# A nanobody against Cytophaga arsenate reductase

A tyrosine in a β-strand of arsenate reductase from Cytophaga offered a binder both an aromatic ring and backbone groups able to form hydrogen bonds. Beside it lay a helix and the enzyme's N-terminus.

Target sequence: MPNITLFGIKNCDTMQKAFHWLDSKHIAYTFHDFKKGNLTQEDVSFWLKDLTIEEVINKKGTTWKKLSEDEKNAVSNENAAIELILKNPSLVKRPLVQMGKKHVVGFNPEQWDILFS

Starting nanobody: DVQLVESGGGSVQAGGSLRLSCAASGKTDDIDIMGWFRQAPGKEREGVAAGNAVIGKTYYADSVKGRFTVSLDNAENTVYLQMNSLKPEDTALYYCAASTYITVGYLAPKWYQYWGQGTQVTVSS

All structures and outcomes here were computed, and none was checked by experiment. Numbering is sequential along each chain rather than by an antibody scheme.

At the start, the binder's CDR3 ran along the strand at target Tyr29, CDR2 covered the helix from Gln16 to Asp23, and CDR1 reached Lys36. Each variant carried one binder mutation and was compared with the parent sequence, the best design up to that point.

## 1. Asp32 to Tyr

Changing Asp32 to Tyr in CDR1 tightened the binder's predicted hold. The aspartate had only grazed target Phe31 and Lys36, whereas the tyrosine lay against both, as suits a ring beside another ring and a lysine's hydrocarbon stem. This apparently outweighed losses elsewhere: binder Val54 left Phe31, Val104 left Ile27, and Tyr59 lost its hydrogen bond to Asp23. The variant became the parent sequence.

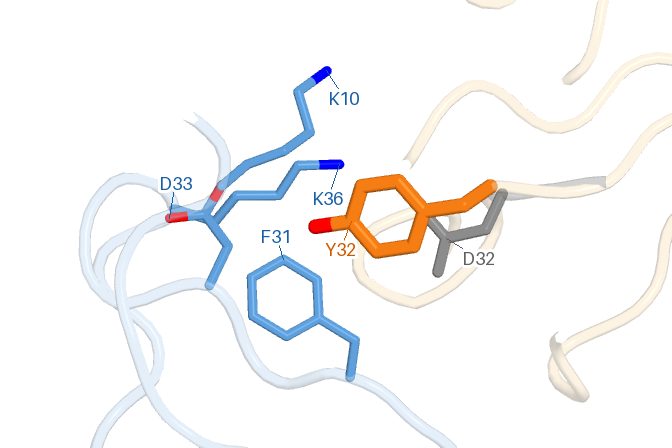
Asp32 to Tyr near target Phe31 and Lys36, with the old side chain gray, the new one orange and target residues blue. Throughout, dashed lines are the polar contacts of just the one model drawn; the text counts only contacts that most of the models share.

## 2. Thr28 to Glu

With Thr28 to Glu in CDR1, the computed affinity stayed about where it was. The threonine had brushed target Lys36, and the glutamate, despite its complementary charge, found no lasting partner. The mutation was not kept.

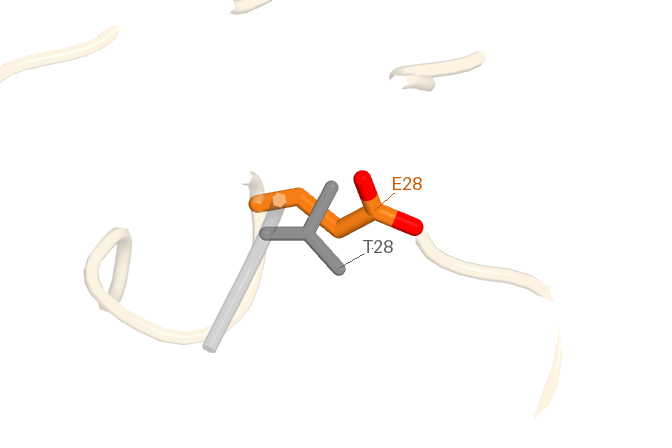
Thr28 to Glu, with no target residue near enough to draw.

## 3. Tyr101 to Arg

On this prediction, Tyr101 to Arg in CDR3 would weaken binding. The ring had rested against target Met1, Pro2 and Thr30, and arginine traded those contacts for a hydrogen bond to Asn3. That was probably poor compensation for uncovering a largely nonpolar patch. Tyr101 stayed.

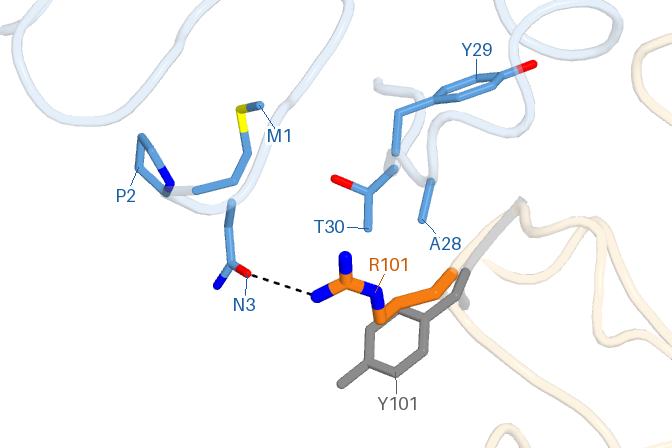
Tyr101 to Arg near target Met1, Pro2, Asn3 and Thr30.

## 4. Tyr101 to Asn

Against the parent sequence, the Tyr101 to Asn variant lost heavily on predicted affinity. It could not be placed reliably on the target, so its contacts were unknown. A short, polar amide presumably could not replace the ring against target Met1, Pro2 and Thr30, and it was discarded.

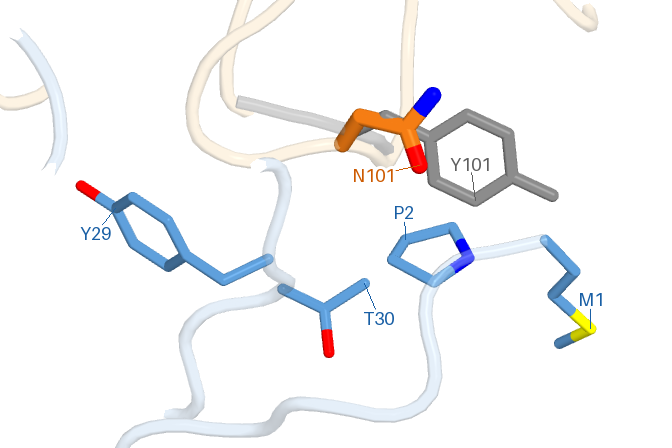
Tyr101 to Asn, overlaid on the parent's pose near target Met1, Pro2 and Thr30.

## 5. Thr100 to Pro

In silico, Thr100 to Pro in CDR3 raised affinity. Both residues made only glancing contact with target Thr30, but in CDR1, binder Asp30 gained hydrogen bonds to target His32 and Asn38. Proline restricts the backbone and may have steadied the loops, an indirect effect at best. This variant became the parent sequence.

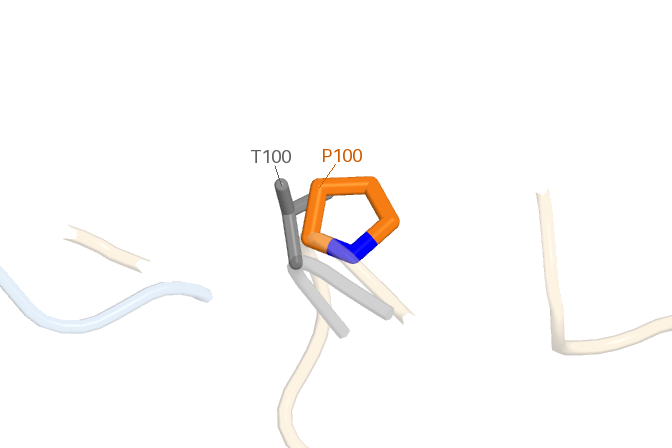
Thr100 to Pro, with no target residue within drawing range.

## 6. Ile55 to Glu

Changing Ile55 to Glu in CDR2 greatly loosened the modelled hold. Isoleucine had nestled against Phe19, His20 and Asp23 on the target helix, and the variant had no dependable binding mode. A carboxylate there would probably both forfeit hydrophobic contact and repel Asp23. Ile55 was retained.

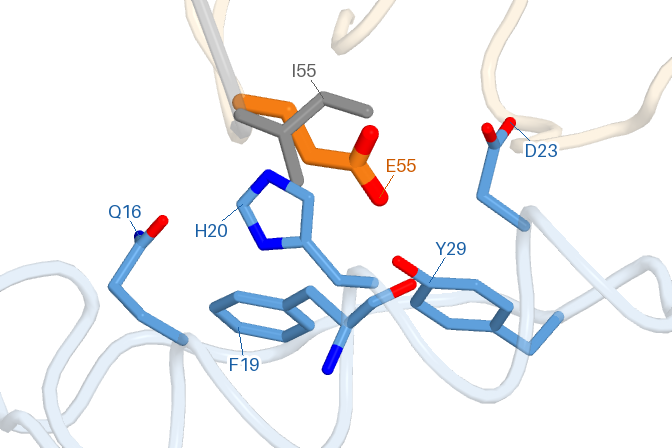
Ile55 to Glu, overlaid on the parent's pose near target Phe19, His20 and Asp23.

## 7. Tyr101 to Asp

With Tyr101 to Asp, predicted affinity fell sharply. The ring's contacts with target Met1, Pro2 and Thr30 gave way to an uncertain placement of the whole binder. Like asparagine, aspartate seemed too short and polar for this patch, and it was dropped.

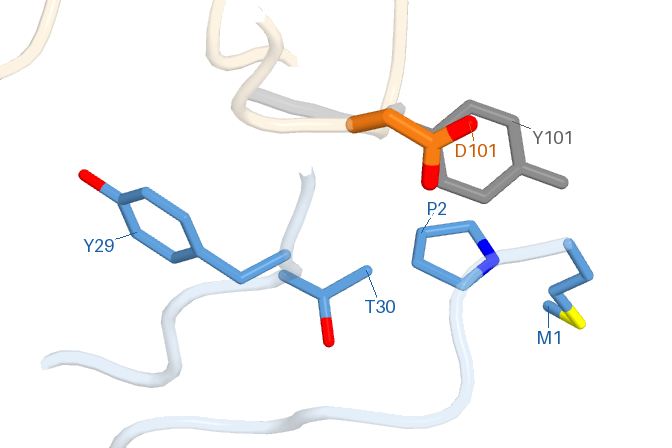
Tyr101 to Asp, overlaid on the parent's pose beside target Met1, Pro2 and Thr30.

## 8. Val104 to Ile

On this prediction, Val104 to Ile in CDR3 would make little difference to binding. Either side chain leaned on target His26, so the extra carbon found no new partner, and binder Asp30 lost its hydrogen bond to target His32. Valine remained.

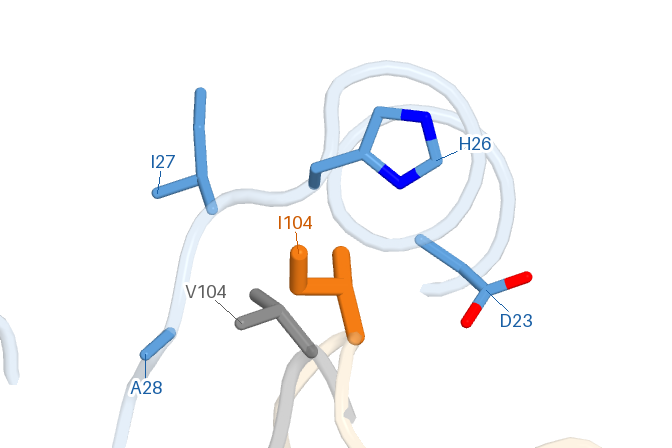
Val104 to Ile beside target His26, Ile27 and Ala28.

## 9. Tyr32 to Ile

Against the parent sequence, the Tyr32 to Ile variant lost badly on computed affinity. The tyrosine had covered target Phe31 and Lys36, and by now also hydrogen-bonded to the lysine; isoleucine yielded no trustworthy complex. Since the original aspartate had supported a complex without a ring, isoleucine's branched, wholly nonpolar side chain may itself have fitted poorly. Tyr32 was kept.

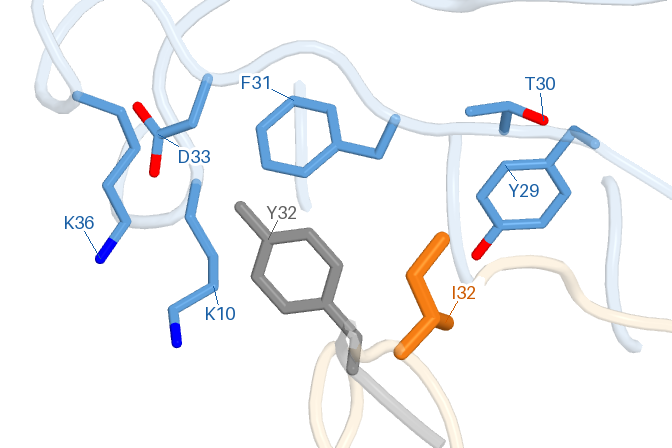
Tyr32 to Ile near target Phe31, Asp33 and Lys36.

## 10. Asp29 to Lys

In silico, Asp29 to Lys in CDR1 left affinity essentially unaltered. The hydrogen bond to target Lys36 came from the binder's backbone, which likely explained its surviving the charge reversal. The new lysine rested against target Asn38, while binder Asp30 lost its bond to target His32. The parent sequence stood.

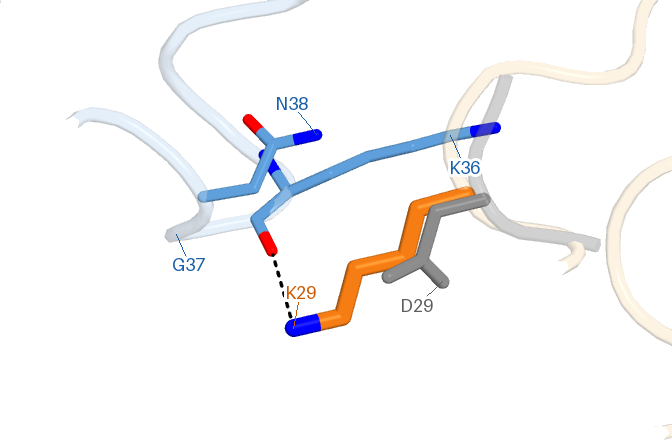
Asp29 to Lys near target Lys36, Gly37 and Asn38.

## 11. Ala53 to Thr

Changing Ala53 to Thr in CDR2 made the predicted hold neither appreciably tighter nor looser. Both residues only skimmed target Lys10. Binder Glu76 gained a salt bridge to that lysine, but such pairs often add little when exposed to water. Alanine stayed.

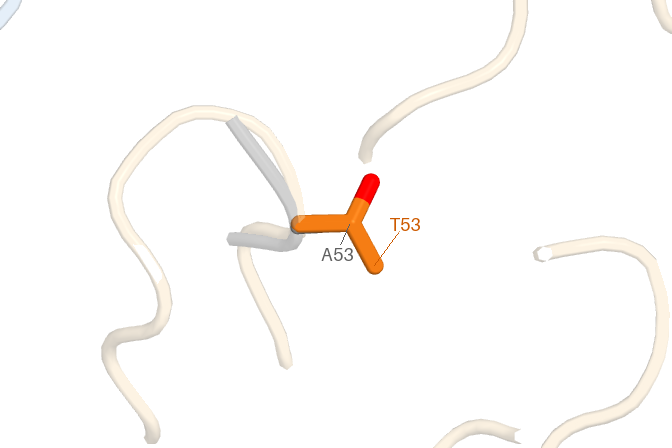
Ala53 to Thr, with no target residue close enough to show.

## 12. Ile102 to Thr

With Ile102 to Thr in CDR3, the expected affinity dropped steeply. Both residues paired backbone to backbone with target Tyr29 and lay against it, so the contacts alone did not explain the loss. One possibility was the cost of stripping water from a hydroxyl beside the ring. The mutation was rejected.

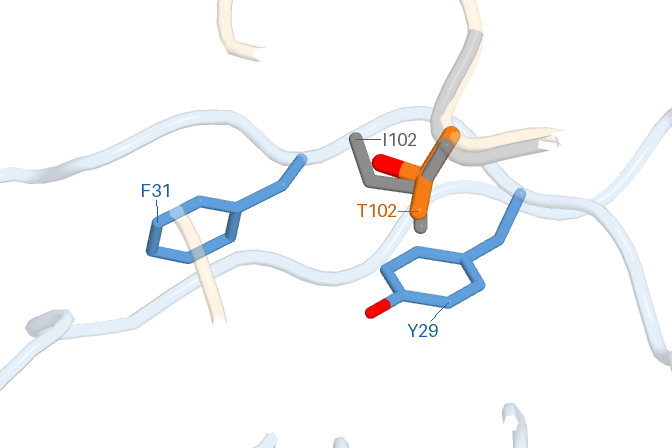
Ile102 to Thr beside target Tyr29 and Phe31.

## 13. Ile102 to Val

On this prediction, Ile102 to Val would strengthen binding. The backbone hydrogen bond and close contact with target Tyr29 again persisted, leaving the gain without an evident cause. Valine has nearly threonine's shape, with a methyl in place of the hydroxyl, which suggested a preference for a compact, nonpolar side chain. The variant became the parent sequence.

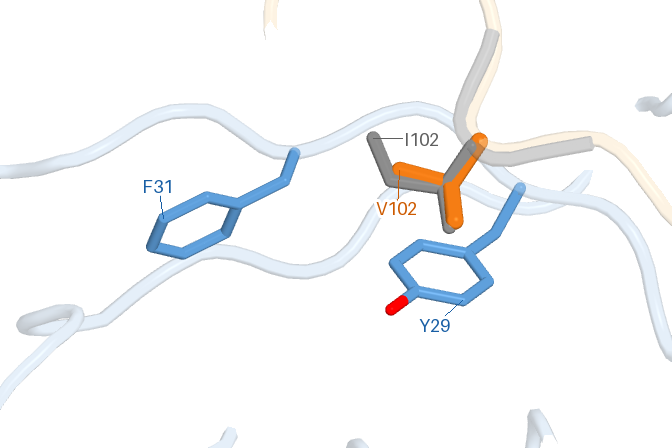
Ile102 to Val beside target Tyr29 and Phe31.

## 14. Asp30 to Tyr

Against the parent sequence, the Asp30 to Tyr variant roughly tied on predicted affinity. In this parent the CDR1 aspartate only lightly touched target Phe31, His32 and Asn38. The new ring settled against His32, but binder Tyr32 lost its hydrogen bond to target Lys36, perhaps cancelling the benefit. The mutation was set aside.

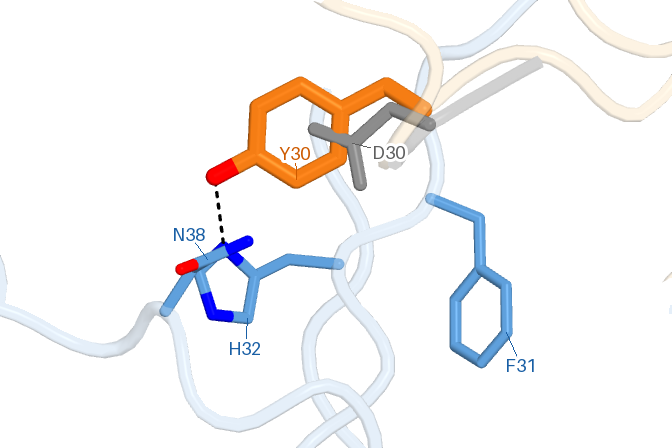
Asp30 to Tyr near target Phe31, His32 and Asn38.

## 15. Tyr101 to Ile

In silico, Tyr101 to Ile hardly altered affinity. Isoleucine kept contact with target Met1 and Pro2, though not Thr30; binder Val104 also parted from Ile27, and Trp111 from Ala28. Set beside the polar replacements, this implied that hydrophobic bulk mattered more here than aromaticity. Tyrosine was retained.

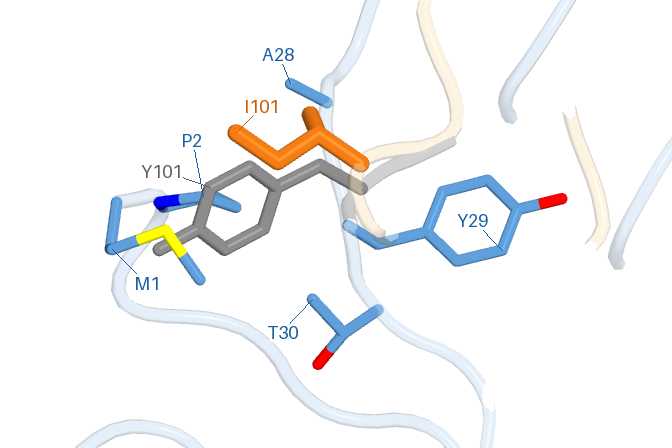
Tyr101 to Ile near target Met1, Pro2 and Thr30.

## 16. Tyr32 to Ile

Changing Tyr32 to Ile, now in the parent carrying Val102, again greatly loosened the predicted hold. No reliable arrangement replaced the tyrosine's contacts with target Phe31 and Lys36, including its hydrogen bond. Hydrophobicity alone seemed insufficient here, and Tyr32 stayed.

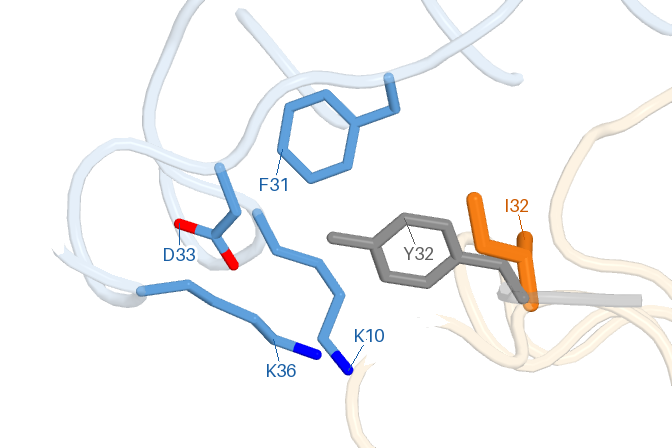
Tyr32 to Ile beside target Lys10, Phe31, Asp33 and Lys36.

## 17. Asp30 to Asn

With Asp30 to Asn, the modelled affinity remained much the same. Like the acid, the amide brushed target Phe31, His32 and Asn38, and it also grazed Asp33, while binder Tyr101 slipped off target Met1. Charge at this position appeared to matter little, and the mutation was not adopted.

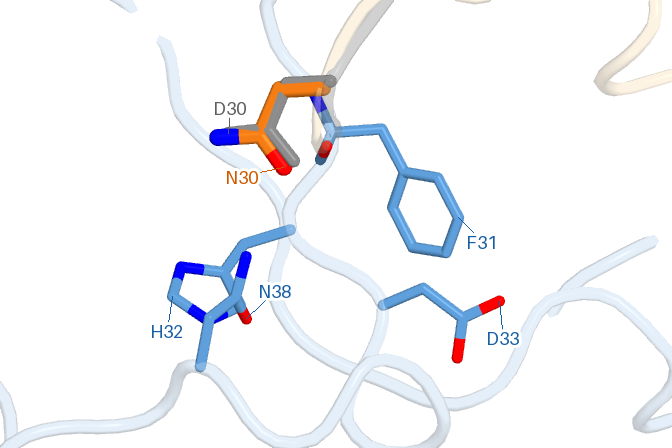
Asp30 to Asn near target Phe31, His32, Asp33 and Asn38.

## What the target favored

The best design was variant 13, combining Asp32 to Tyr, Thr100 to Pro and Ile102 to Val. It was predicted to bind far better than the starting nanobody, although its modelled interface was only moderately certain.

Final sequence: DVQLVESGGGSVQAGGSLRLSCAASGKTDDIYIMGWFRQAPGKEREGVAAGNAVIGKTYYADSVKGRFTVSLDNAENTVYLQMNSLKPEDTALYYCAASPYVTVGYLAPKWYQYWGQGTQVTVSS

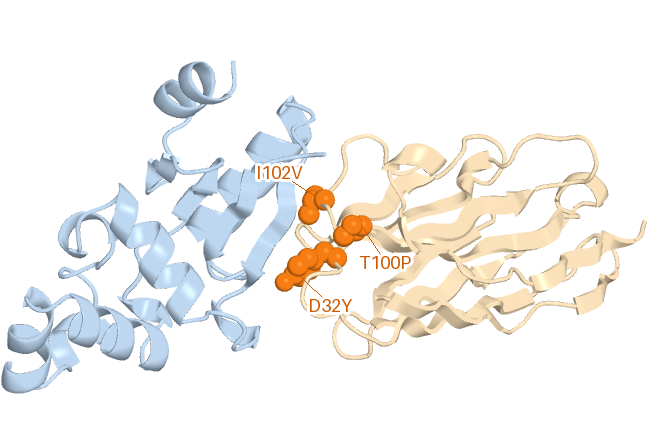
The final complex, with the target pale blue, the binder pale orange and side chains that differ from the start as orange spheres.

Along the strand, the predictions favored a small hydrophobic residue at binder position 102, paired through its backbone with target Tyr29, and a bulky hydrophobic one at 101 covering Met1 and Pro2. Proline was preferred to threonine at 100. In CDR1 they favored tyrosine at 32, against target Phe31 and Lys36.

On the helix they favored keeping binder Ile55 against Phe19, His20 and Asp23. Binder Lys57 and Tyr106 supplied polar partners for target Asp23, Val54 met Gln16 and Phe19, and Trp111 covered Ala28, though these binder positions were never varied.

The mutations tried at binder positions 28, 29, 30, 53 and 104 made little predicted difference. The predictions argued against arginine, asparagine or aspartate at 101, threonine at 102, glutamate at 55 and isoleucine at 32.